The binder covers a patch of loops on its target, an arthropod protein containing a translation elongation factor EFTu/EF1A C-terminal domain. The patch mixes prolines, methionines and a tyrosine with charged side chains, and the binder, an 82-residue helical miniprotein, meets it with its second and third helices.

Target sequence: MVMAKPGTVKSHDHLETQVYVLSKEEGGRPKPFTSYFQPQMFCLTWDTSCQVTIPDKEMVMPGEDSKLILRLFKPMVIEQGQRFTLRDGMQTLGTGVVTKILPSLKEDDRQQLLEGKKAREKRLAAQSAKN

Starting binder: SRRRRRLRREKARVLARIDRSFRRAYRRMKRRIRSPEALRMARHVRRLKRFKVMSSGSIREARRQERRFDRFLRRLERYYRQ

In silico complex, binder last:
């Protein structure tokens, strides 16, 4: 259940968060990830894909916690202090809390985010076909 | 411009050292760690670090990126070691 304050329930697409990444023994995804990893963020009744940036280190390992910058593919209703879950497909990645709302992504930045996802998926598919 | 030339030259030196550190670590991991994932991650982070060095506005920041990359390589190898 989410408790909303008057004037604070807004859509946002750019978040600073603190996330605990489950270890393999805790049932989490057993692989480290780096910046530009694209999990799904689950919060309240919604979910959206997002792109991760790891500001303080080069990778996050299972069992670690980390500050993560999340760029959401769609603006979603959320506020500072909201808890959420990250997943990669069927695997739970971890749980976190929104620590700060960042300035909204500019339209060009949002366009590049969405185009980058499609291009990356195309490139990976083409690379697999060559093998 | 003299300052810009010096910065470019130092960045090139940092990039060369990053590439050497990468090659040495990559060969060790390929030999000792049989994880395609670890190798892909090493290549990915190298590309990001090279970009950060090339876009740095100072020699100090470029060298900081190099130190962070060396630490990353050690952490990556340690995590995937059996």
């Amino acid at each position: 259940m989410v408790m909303a304050k008057p004037g604070t329930v807004k859509s946002h697409d750019h978040l600073e968060t603190q996330v605990y990444v489950l270890s393999k023994e805790e049932g989490g995804r057993p692989k480290p990830f780096t910046s530009y990893f694209q999990p799904q963020m689950f919060c309240l009744t919604w979910d959206t894909s997002c792109q991760v940036t790891i500001p303080d280190k080069e990778m996050v390992m299972p069992g670690e916690d980390s500050k993560l910058i999340l760029r959401l593919f769609k603006p979603m209703v959320i506020e500072q202090g909201q808890r959420f879950t990250l997943r990669d497909g069927m695997q739970t990645l971890g749980t976190g809390v929104v620590t700060k709302i960042l300035p909204s992504l500019k339209e060009d930045d949002r366009q590049q985010l969405l185009e980058g996802k499609k291009a990356r998926e195309k490139r990976l598919a083409a690379q697999s076909a060559k093998n | 411009s003299r300052r810009r030339r010096r910065l470019r030259r130092e960045k090139a030196r940092v990039l060369a050292r990053i590439d050497r550190s990468f090659r040495r670590a990559y060969r060790r991991m390929k030999r000792r760690i049989r994880s395609p994932e670890a190798l892909r991650m090493a290549r990915h982070v190298r590309r990001l670090k090279r970009f950060k060095v090339m876009s740095s506005g100072s020699i100090r920041e470029a060298r900081r990126q190099e130190r962070r990359f060396d630490r990353f390589l050690r952490r990556l190898e340690r995590y995937y070691r059996q």

At the outset, the binder's helix 2 lies along target residues P32 to Y36 and reaches E58, while helix 3 covers E58 to E64 and also touches P30 and P32. Each round makes one or two changes to the incumbent, the best design so far. All structures and outcomes here are computed, so even the plausible effects remain unmeasured predictions.

## Round 1: M54S

The binder's M54, on helix 2, has no lasting contact with the target. Replacing it with serine leaves predicted binding about the same. S54 finds no partner either, so there seems to be little to gain or lose, and the starting design remains the incumbent.

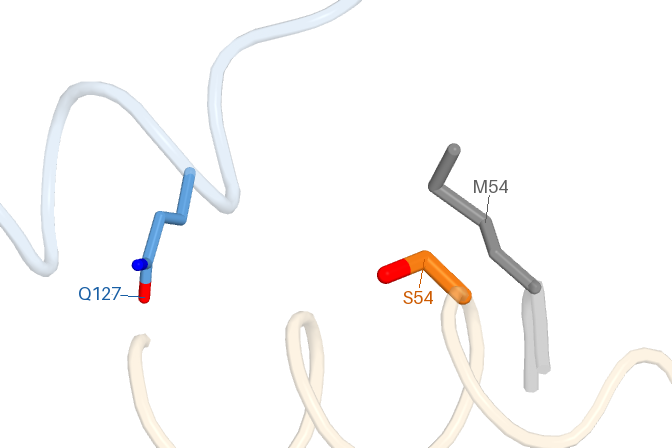
M54S near target Q127, with the old binder laid onto the new pose; in close-ups the old side chain is gray, the new one orange and target residues blue. Dashes in these pictures mark polar contacts in a single prediction; the text counts only contacts that most of the models share.

## Round 2: E37D+R47I

Both changes fall on helix 2, where E37 only grazes the target's K31 and R47 has no stable partner. Together they are predicted to strengthen binding, and both are carried forward.

D37 packs against K31 and forms a salt bridge with it. I47 rests on E121, L124 and A125, toward the target's C-terminus, and the binder's F51 and M54 now reach Q127 and N131, although H44 stops packing on T34. A better-placed charge and a new hydrophobic contact could each help, and their shares cannot be separated.

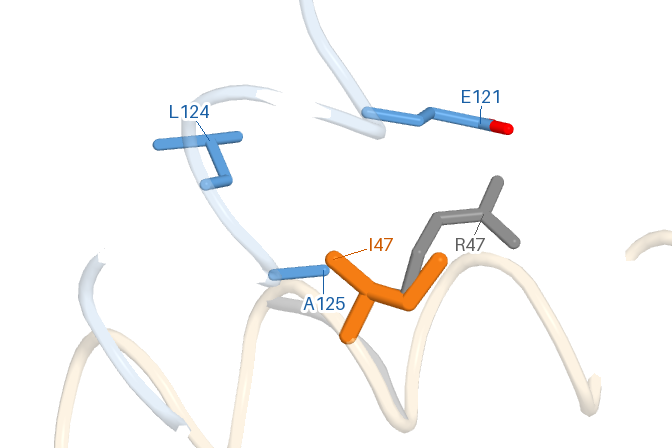
R47I with target E121, L124 and A125, the old binder laid onto the new pose.

## Round 3: A12F+M54S

A12 sits on helix 1, out of contact with the target, while M54 now lies against the target's S128 and N131. This variant is far less likely to bind, by the model, and is dropped. No reliable pose emerges. A bulky phenylalanine might disturb the binder's own fold, but the loss of the methionine's new contacts cannot be excluded.

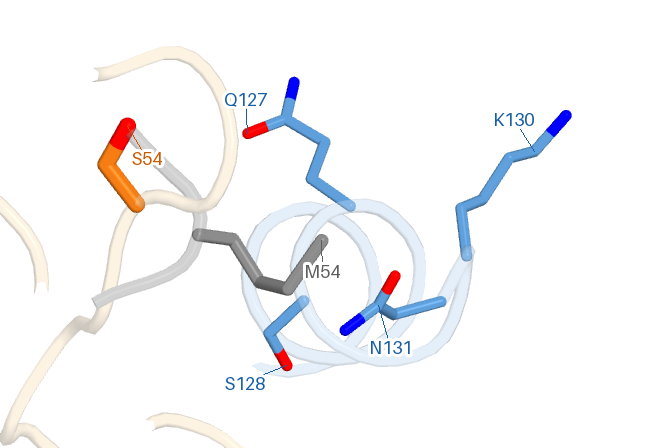
M54S with target Q127, S128, K130 and N131, the variant laid onto the earlier design's pose.

## Round 4: K49Y+F72W

K49 on helix 2 forms a salt bridge with the target's E58, and F72 on helix 3 packs against E58 and M59. The pair of changes is predicted to weaken binding sharply, so the incumbent stands. The model cannot place the variant with confidence. Losing a charge partner for E58, crowding it with larger rings, or both may be responsible.

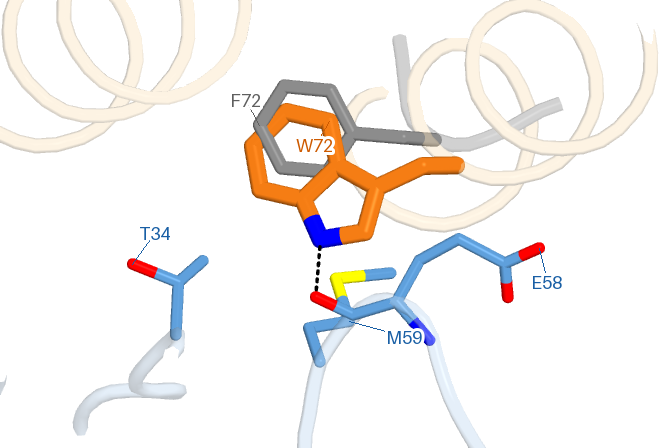
F72W with target T34, E58 and M59.

## Round 5: Y79F

Y79, on helix 3, lies against the target's P32, M61 and P62 and hydrogen-bonds to the backbone of P30. With phenylalanine here the design is more likely to bind, by the model, and becomes the incumbent.

F79 keeps the packing and gives up the hydrogen bond, while elsewhere D37 no longer packs on K31. Prolines and methionine offer a nonpolar seat, and the hydroxyl may have cost more to remove from water than its bond repaid.

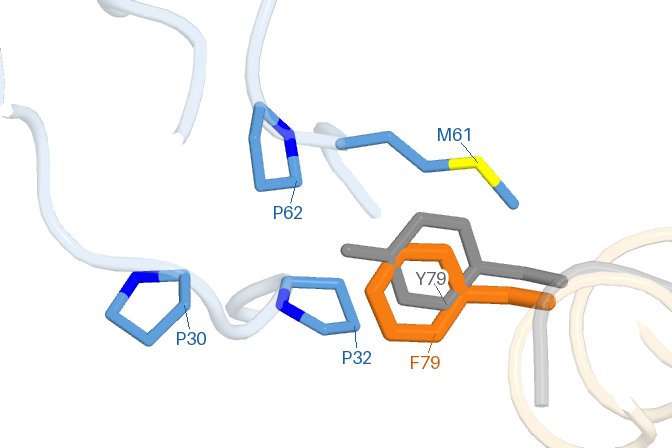
Y79F with target P30, P32, M61 and P62.

## Round 6: R50K

R50, on helix 2, just brushes the target's S128. Lysine makes no appreciable difference to predicted binding and is not adopted. K50 has no persistent contact, and the binder's M54 lets go of N131, which suggests that these peripheral contacts matter little here.

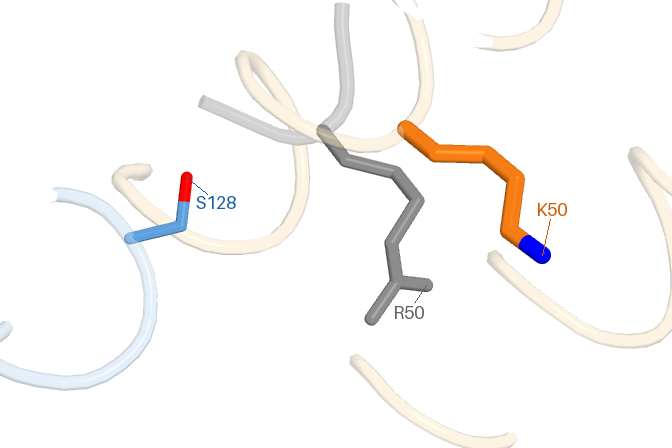
R50K beside target S128.

## Round 7: M41A+M54T

On helix 2, M41 covers the target's P32 and T34, and M54 touches S128 and N131. Shortening both is predicted to weaken binding severely. No trustworthy pose is found, and the variant is discarded. Alanine could leave a gap over P32 and T34, but threonine is also less suited to a helix than methionine, and neither change is tested alone.

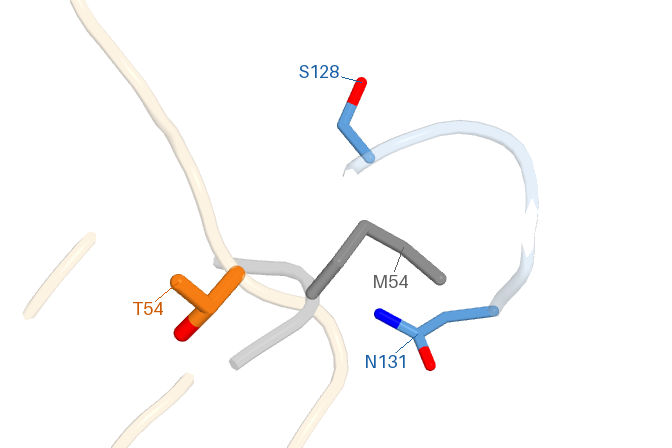
M54T with target S128 and N131, the variant laid onto the earlier design's pose.

## Round 8: M54R+S56A

M54 again starts against the target's S128 and N131, while S56, in a binder loop, has no regular partner. By the model, the variant is about as likely to bind as the incumbent, which stays.

R54 packs along S128 to N131 and hydrogen-bonds to the backbone of S128, A129 and K130; A56 stays clear. The target's tail is probably mobile and exposed, where new hydrogen bonds merely replace those to water.

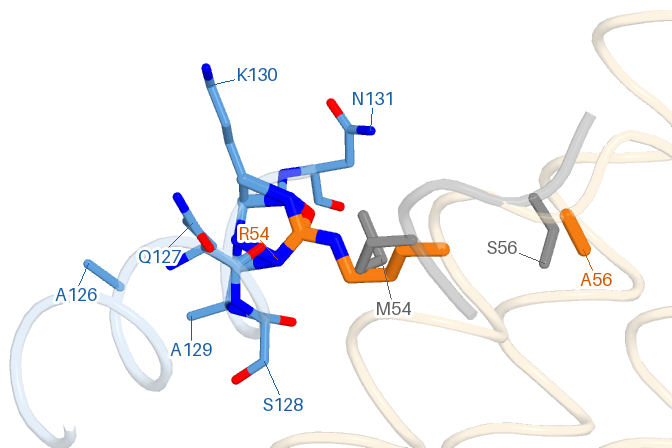
M54R+S56A with target residues A126 to N131.

## Round 9: M54N

Asparagine takes the place of the methionine that meets the target's S128 and N131. Predicted binding holds level, and M54 is retained. N54 touches S128 and bonds to its backbone but does not reach N131. The position appears to accept a small polar side chain about as well as a long nonpolar one.

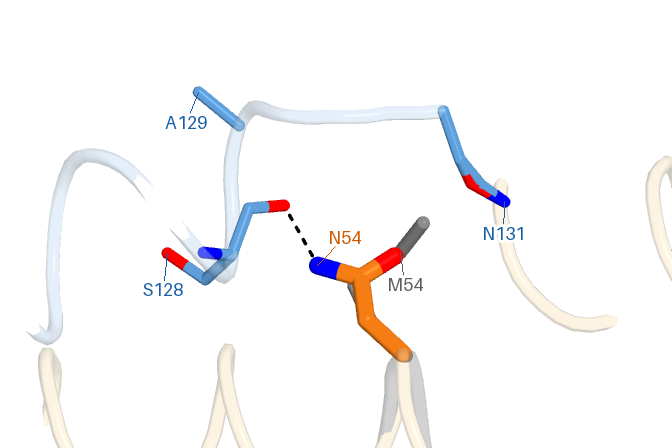
M54N with target S128, A129 and N131.

## Round 10: L76T

L76, on helix 3, packs against the target's M59. Threonine is predicted to weaken binding, so leucine stays. T76 scarcely reaches M59, and being shorter and more polar, it probably leaves that hydrophobic side chain poorly covered.

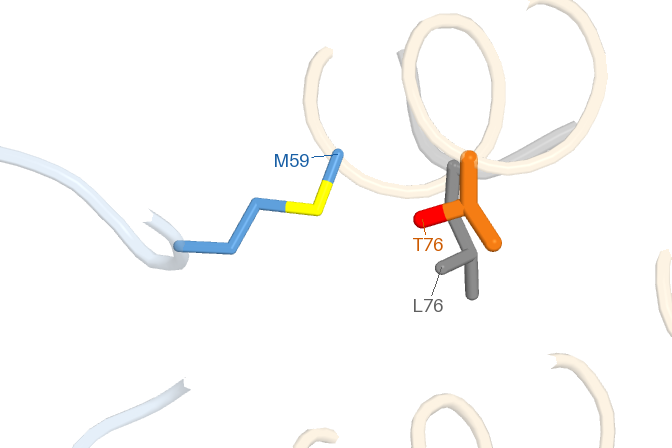
L76T beside target M59.

## Round 11: F51I

F51, on helix 2, leans on Q127 in the target's C-terminal helix. Isoleucine makes the design more likely to bind, by the model, and is carried forward.

I51 packs on L124, Q127 and S128. The binder's I47 and R50 also settle against S128, and its R40 moves away from the like-charged K117, though I47 loses A125 and M54 loses N131. A compact aliphatic side chain seems to let the two helices fit more snugly than a ring does.

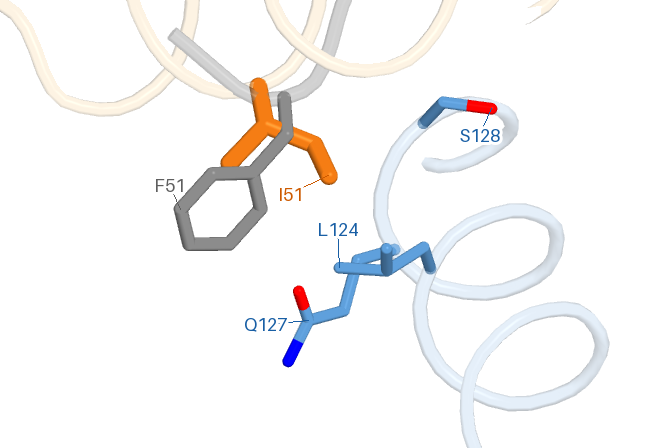
F51I with target L124, Q127 and S128.

## Round 12: I51H+S55A

I51 holds the target's L124, Q127 and S128, whereas S55, further along helix 2, makes no sustained contact. The combination is predicted to weaken binding and is set aside.

H51 packs on L124 and Q127 and hydrogen-bonds to Q127, with a backbone bond to S128; A55 has no partner. M54 regains N131, but I47 and R50 stop packing on S128. Histidine is the natural suspect, though this round alone cannot establish that.

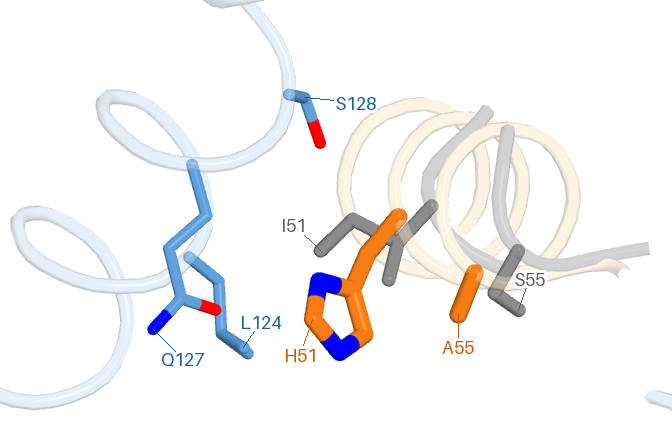
I51H+S55A with target L124, Q127 and S128.

## Round 13: I51H

Histidine alone now replaces the isoleucine seated on the target's L124, Q127 and S128. By the model, binding is less likely, so I51 remains.

H51 makes the same contacts as in the previous round, and H44 gains a hydrogen bond to E121, yet I47 and R50 again lose S128. Histidine is thus enough to cause a decline. The new hydrogen bonds apparently do not make up for close nonpolar packing.

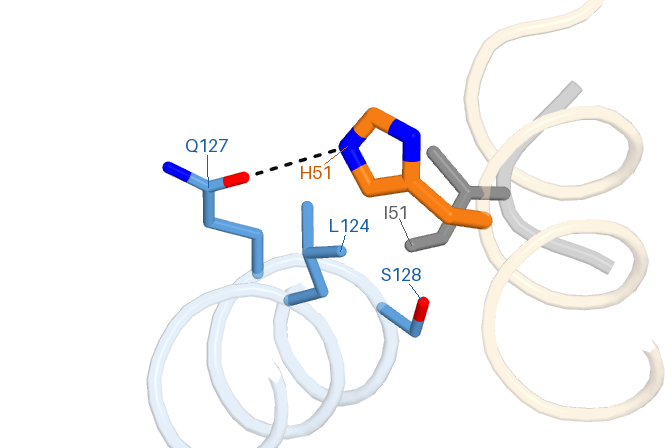
I51H with target L124, Q127 and S128.

## Round 14: M54S

In the present incumbent, M54 rests on the target's S128 and K130. Serine leaves the likelihood of binding essentially unchanged, by the model, and is not taken up. S54 trades the packing for a hydrogen bond to the backbone of K130. This tolerance points toward A12F as the cause of the drop in round 3, although the incumbent then was different.

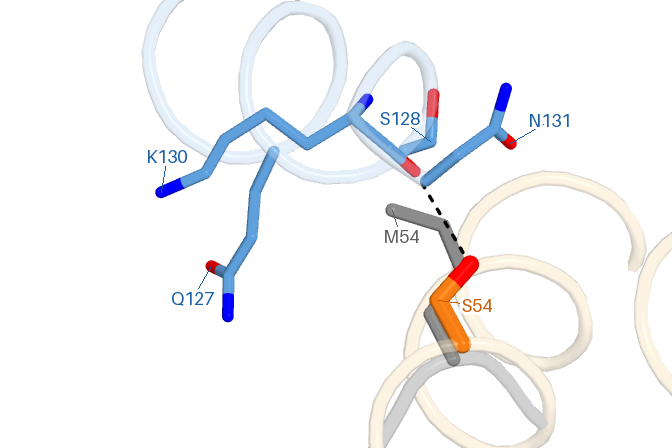
M54S with target Q127, S128, K130 and N131.

## Round 15: F72K

The ring of F72, on helix 3, lies over the target's E58 and M59. Lysine here is predicted to weaken binding greatly, and F72 is kept.

K72 still touches both residues but forms no salt bridge with E58. L48 and L76 pick up T34 and M61, while the D37–K31 salt bridge, M41's packing on T34 and H44's bond to S35 disappear. A flexible, charged chain probably cannot stand in for a ring that covers M59 and steadies the interface.

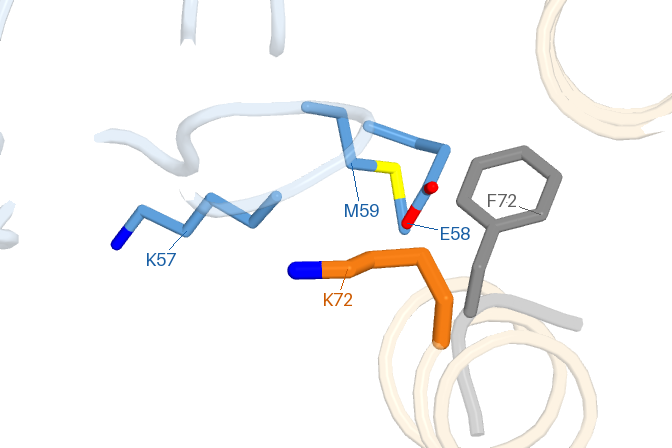
F72K with target K57, E58 and M59.

## Round 16: I51K+R75M

I51 packs on the target's L124, Q127 and S128, and R75, on helix 3, lies against M61 and forms a salt bridge with E64. The doubly changed design is much less likely to bind, by the model, and is rejected.

K51 makes only glancing contact with L124 and Q127, and I47 slips off S128. M75 keeps M61 but cannot pair with E64. Either the lost packing or the lost salt bridge could account for the fall.

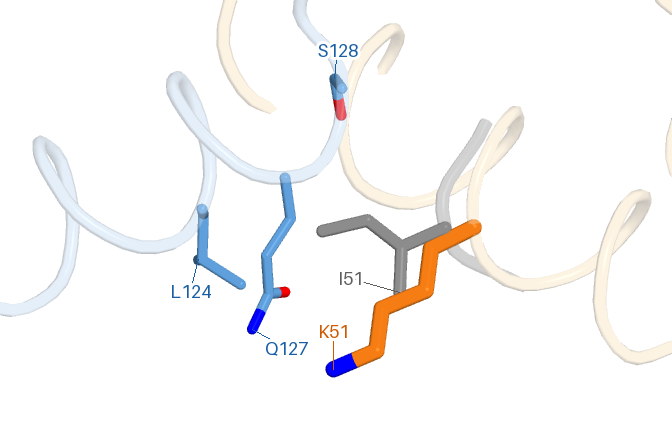
I51K with target L124, Q127 and S128.

## Round 17: I47F

I47, on helix 2, sits against the target's L124 and S128. The model predicts that phenylalanine weakens binding, so the incumbent is unchanged. F47 packs on E121 instead, while R50 loses its hold on S128 and H44 comes off Y36. As at position 51, a ring seems to fit the target's helix less well than isoleucine.

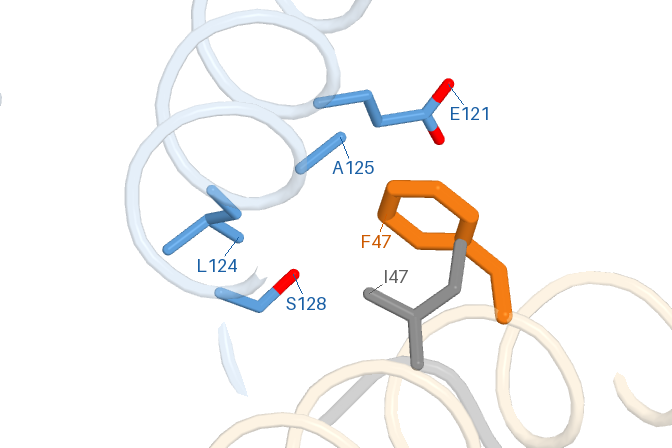
I47F with target E121, L124, A125 and S128.

## Round 18: R75M+F79M

On helix 3, R75 touches the target's M61 and pairs with E64, and F79 covers P32, M61 and P62. Two methionines are predicted to weaken binding drastically, and neither is kept.

M75 only skims M59 and M61, and M79 retains P32 and M61 but loses P62; M41's new contact with M59 evidently does not compensate. Both variants carrying R75M fare very poorly, which hints that the E64 salt bridge matters, but each includes another change.

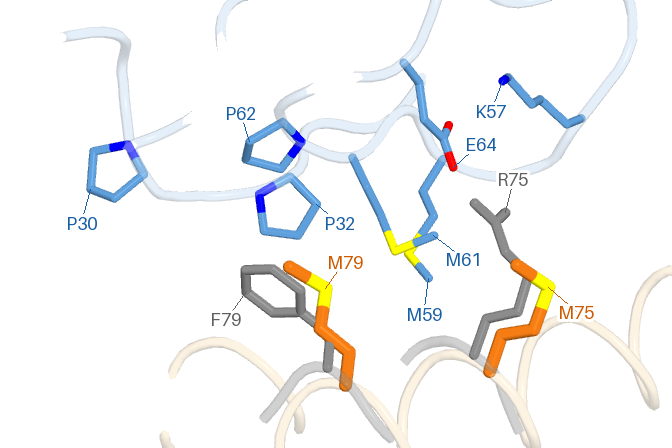
R75M+F79M with target P30, P32, K57, M59, M61, P62 and E64.

## The resulting design

The best design is the incumbent from round 11, carrying E37D+R47I+F51I+Y79F. By the model, it is far more likely to bind than the starting design, and its interface is predicted with confidence.

Final binder: SRRRRRLRREKARVLARIDRSFRRAYRRMKRRIRSPDALRMARHVRILKRIKVMSSGSIREARRQERRFDRFLRRLERFYRQ

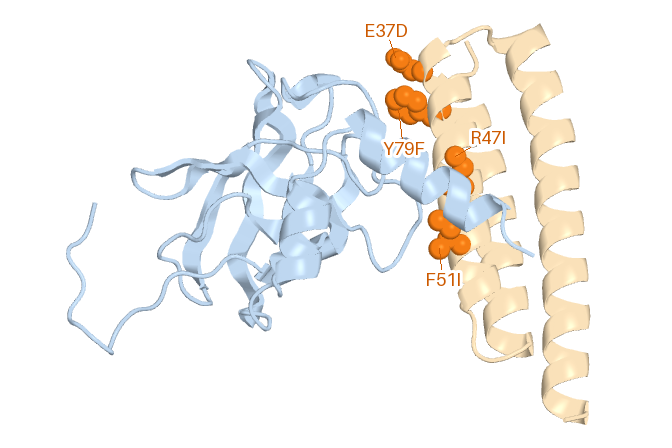
The whole final complex, with the target pale blue, the binder pale orange and the side chains that differ from the start as orange spheres.

## What this target wants

The predictions favor nonpolar cover for the target's loops: binder F72 and L76 over M59, and F79 against P32, M61 and P62. On the target's C-terminal helix, they favor compact, branched isoleucines at binder positions 47 and 51, against L124, Q127 and S128.

Around this packing, the preferred design pairs binder D37 with K31, K49 and R68 with E58, and R75 with E64, and keeps M41 over P32 and T34. None of these is tested alone, so their individual worth is less certain.

The predictions discourage lysine at 72, threonine at 76, a hydroxyl on the ring at 79, and rings at 47 or 51. They suggest caution with bulk at position 12 and with stripping the charge from 49 or 75. Position 54 accepts serine or asparagine, but extra hydrogen bonds to the target's tail bring no predicted gain.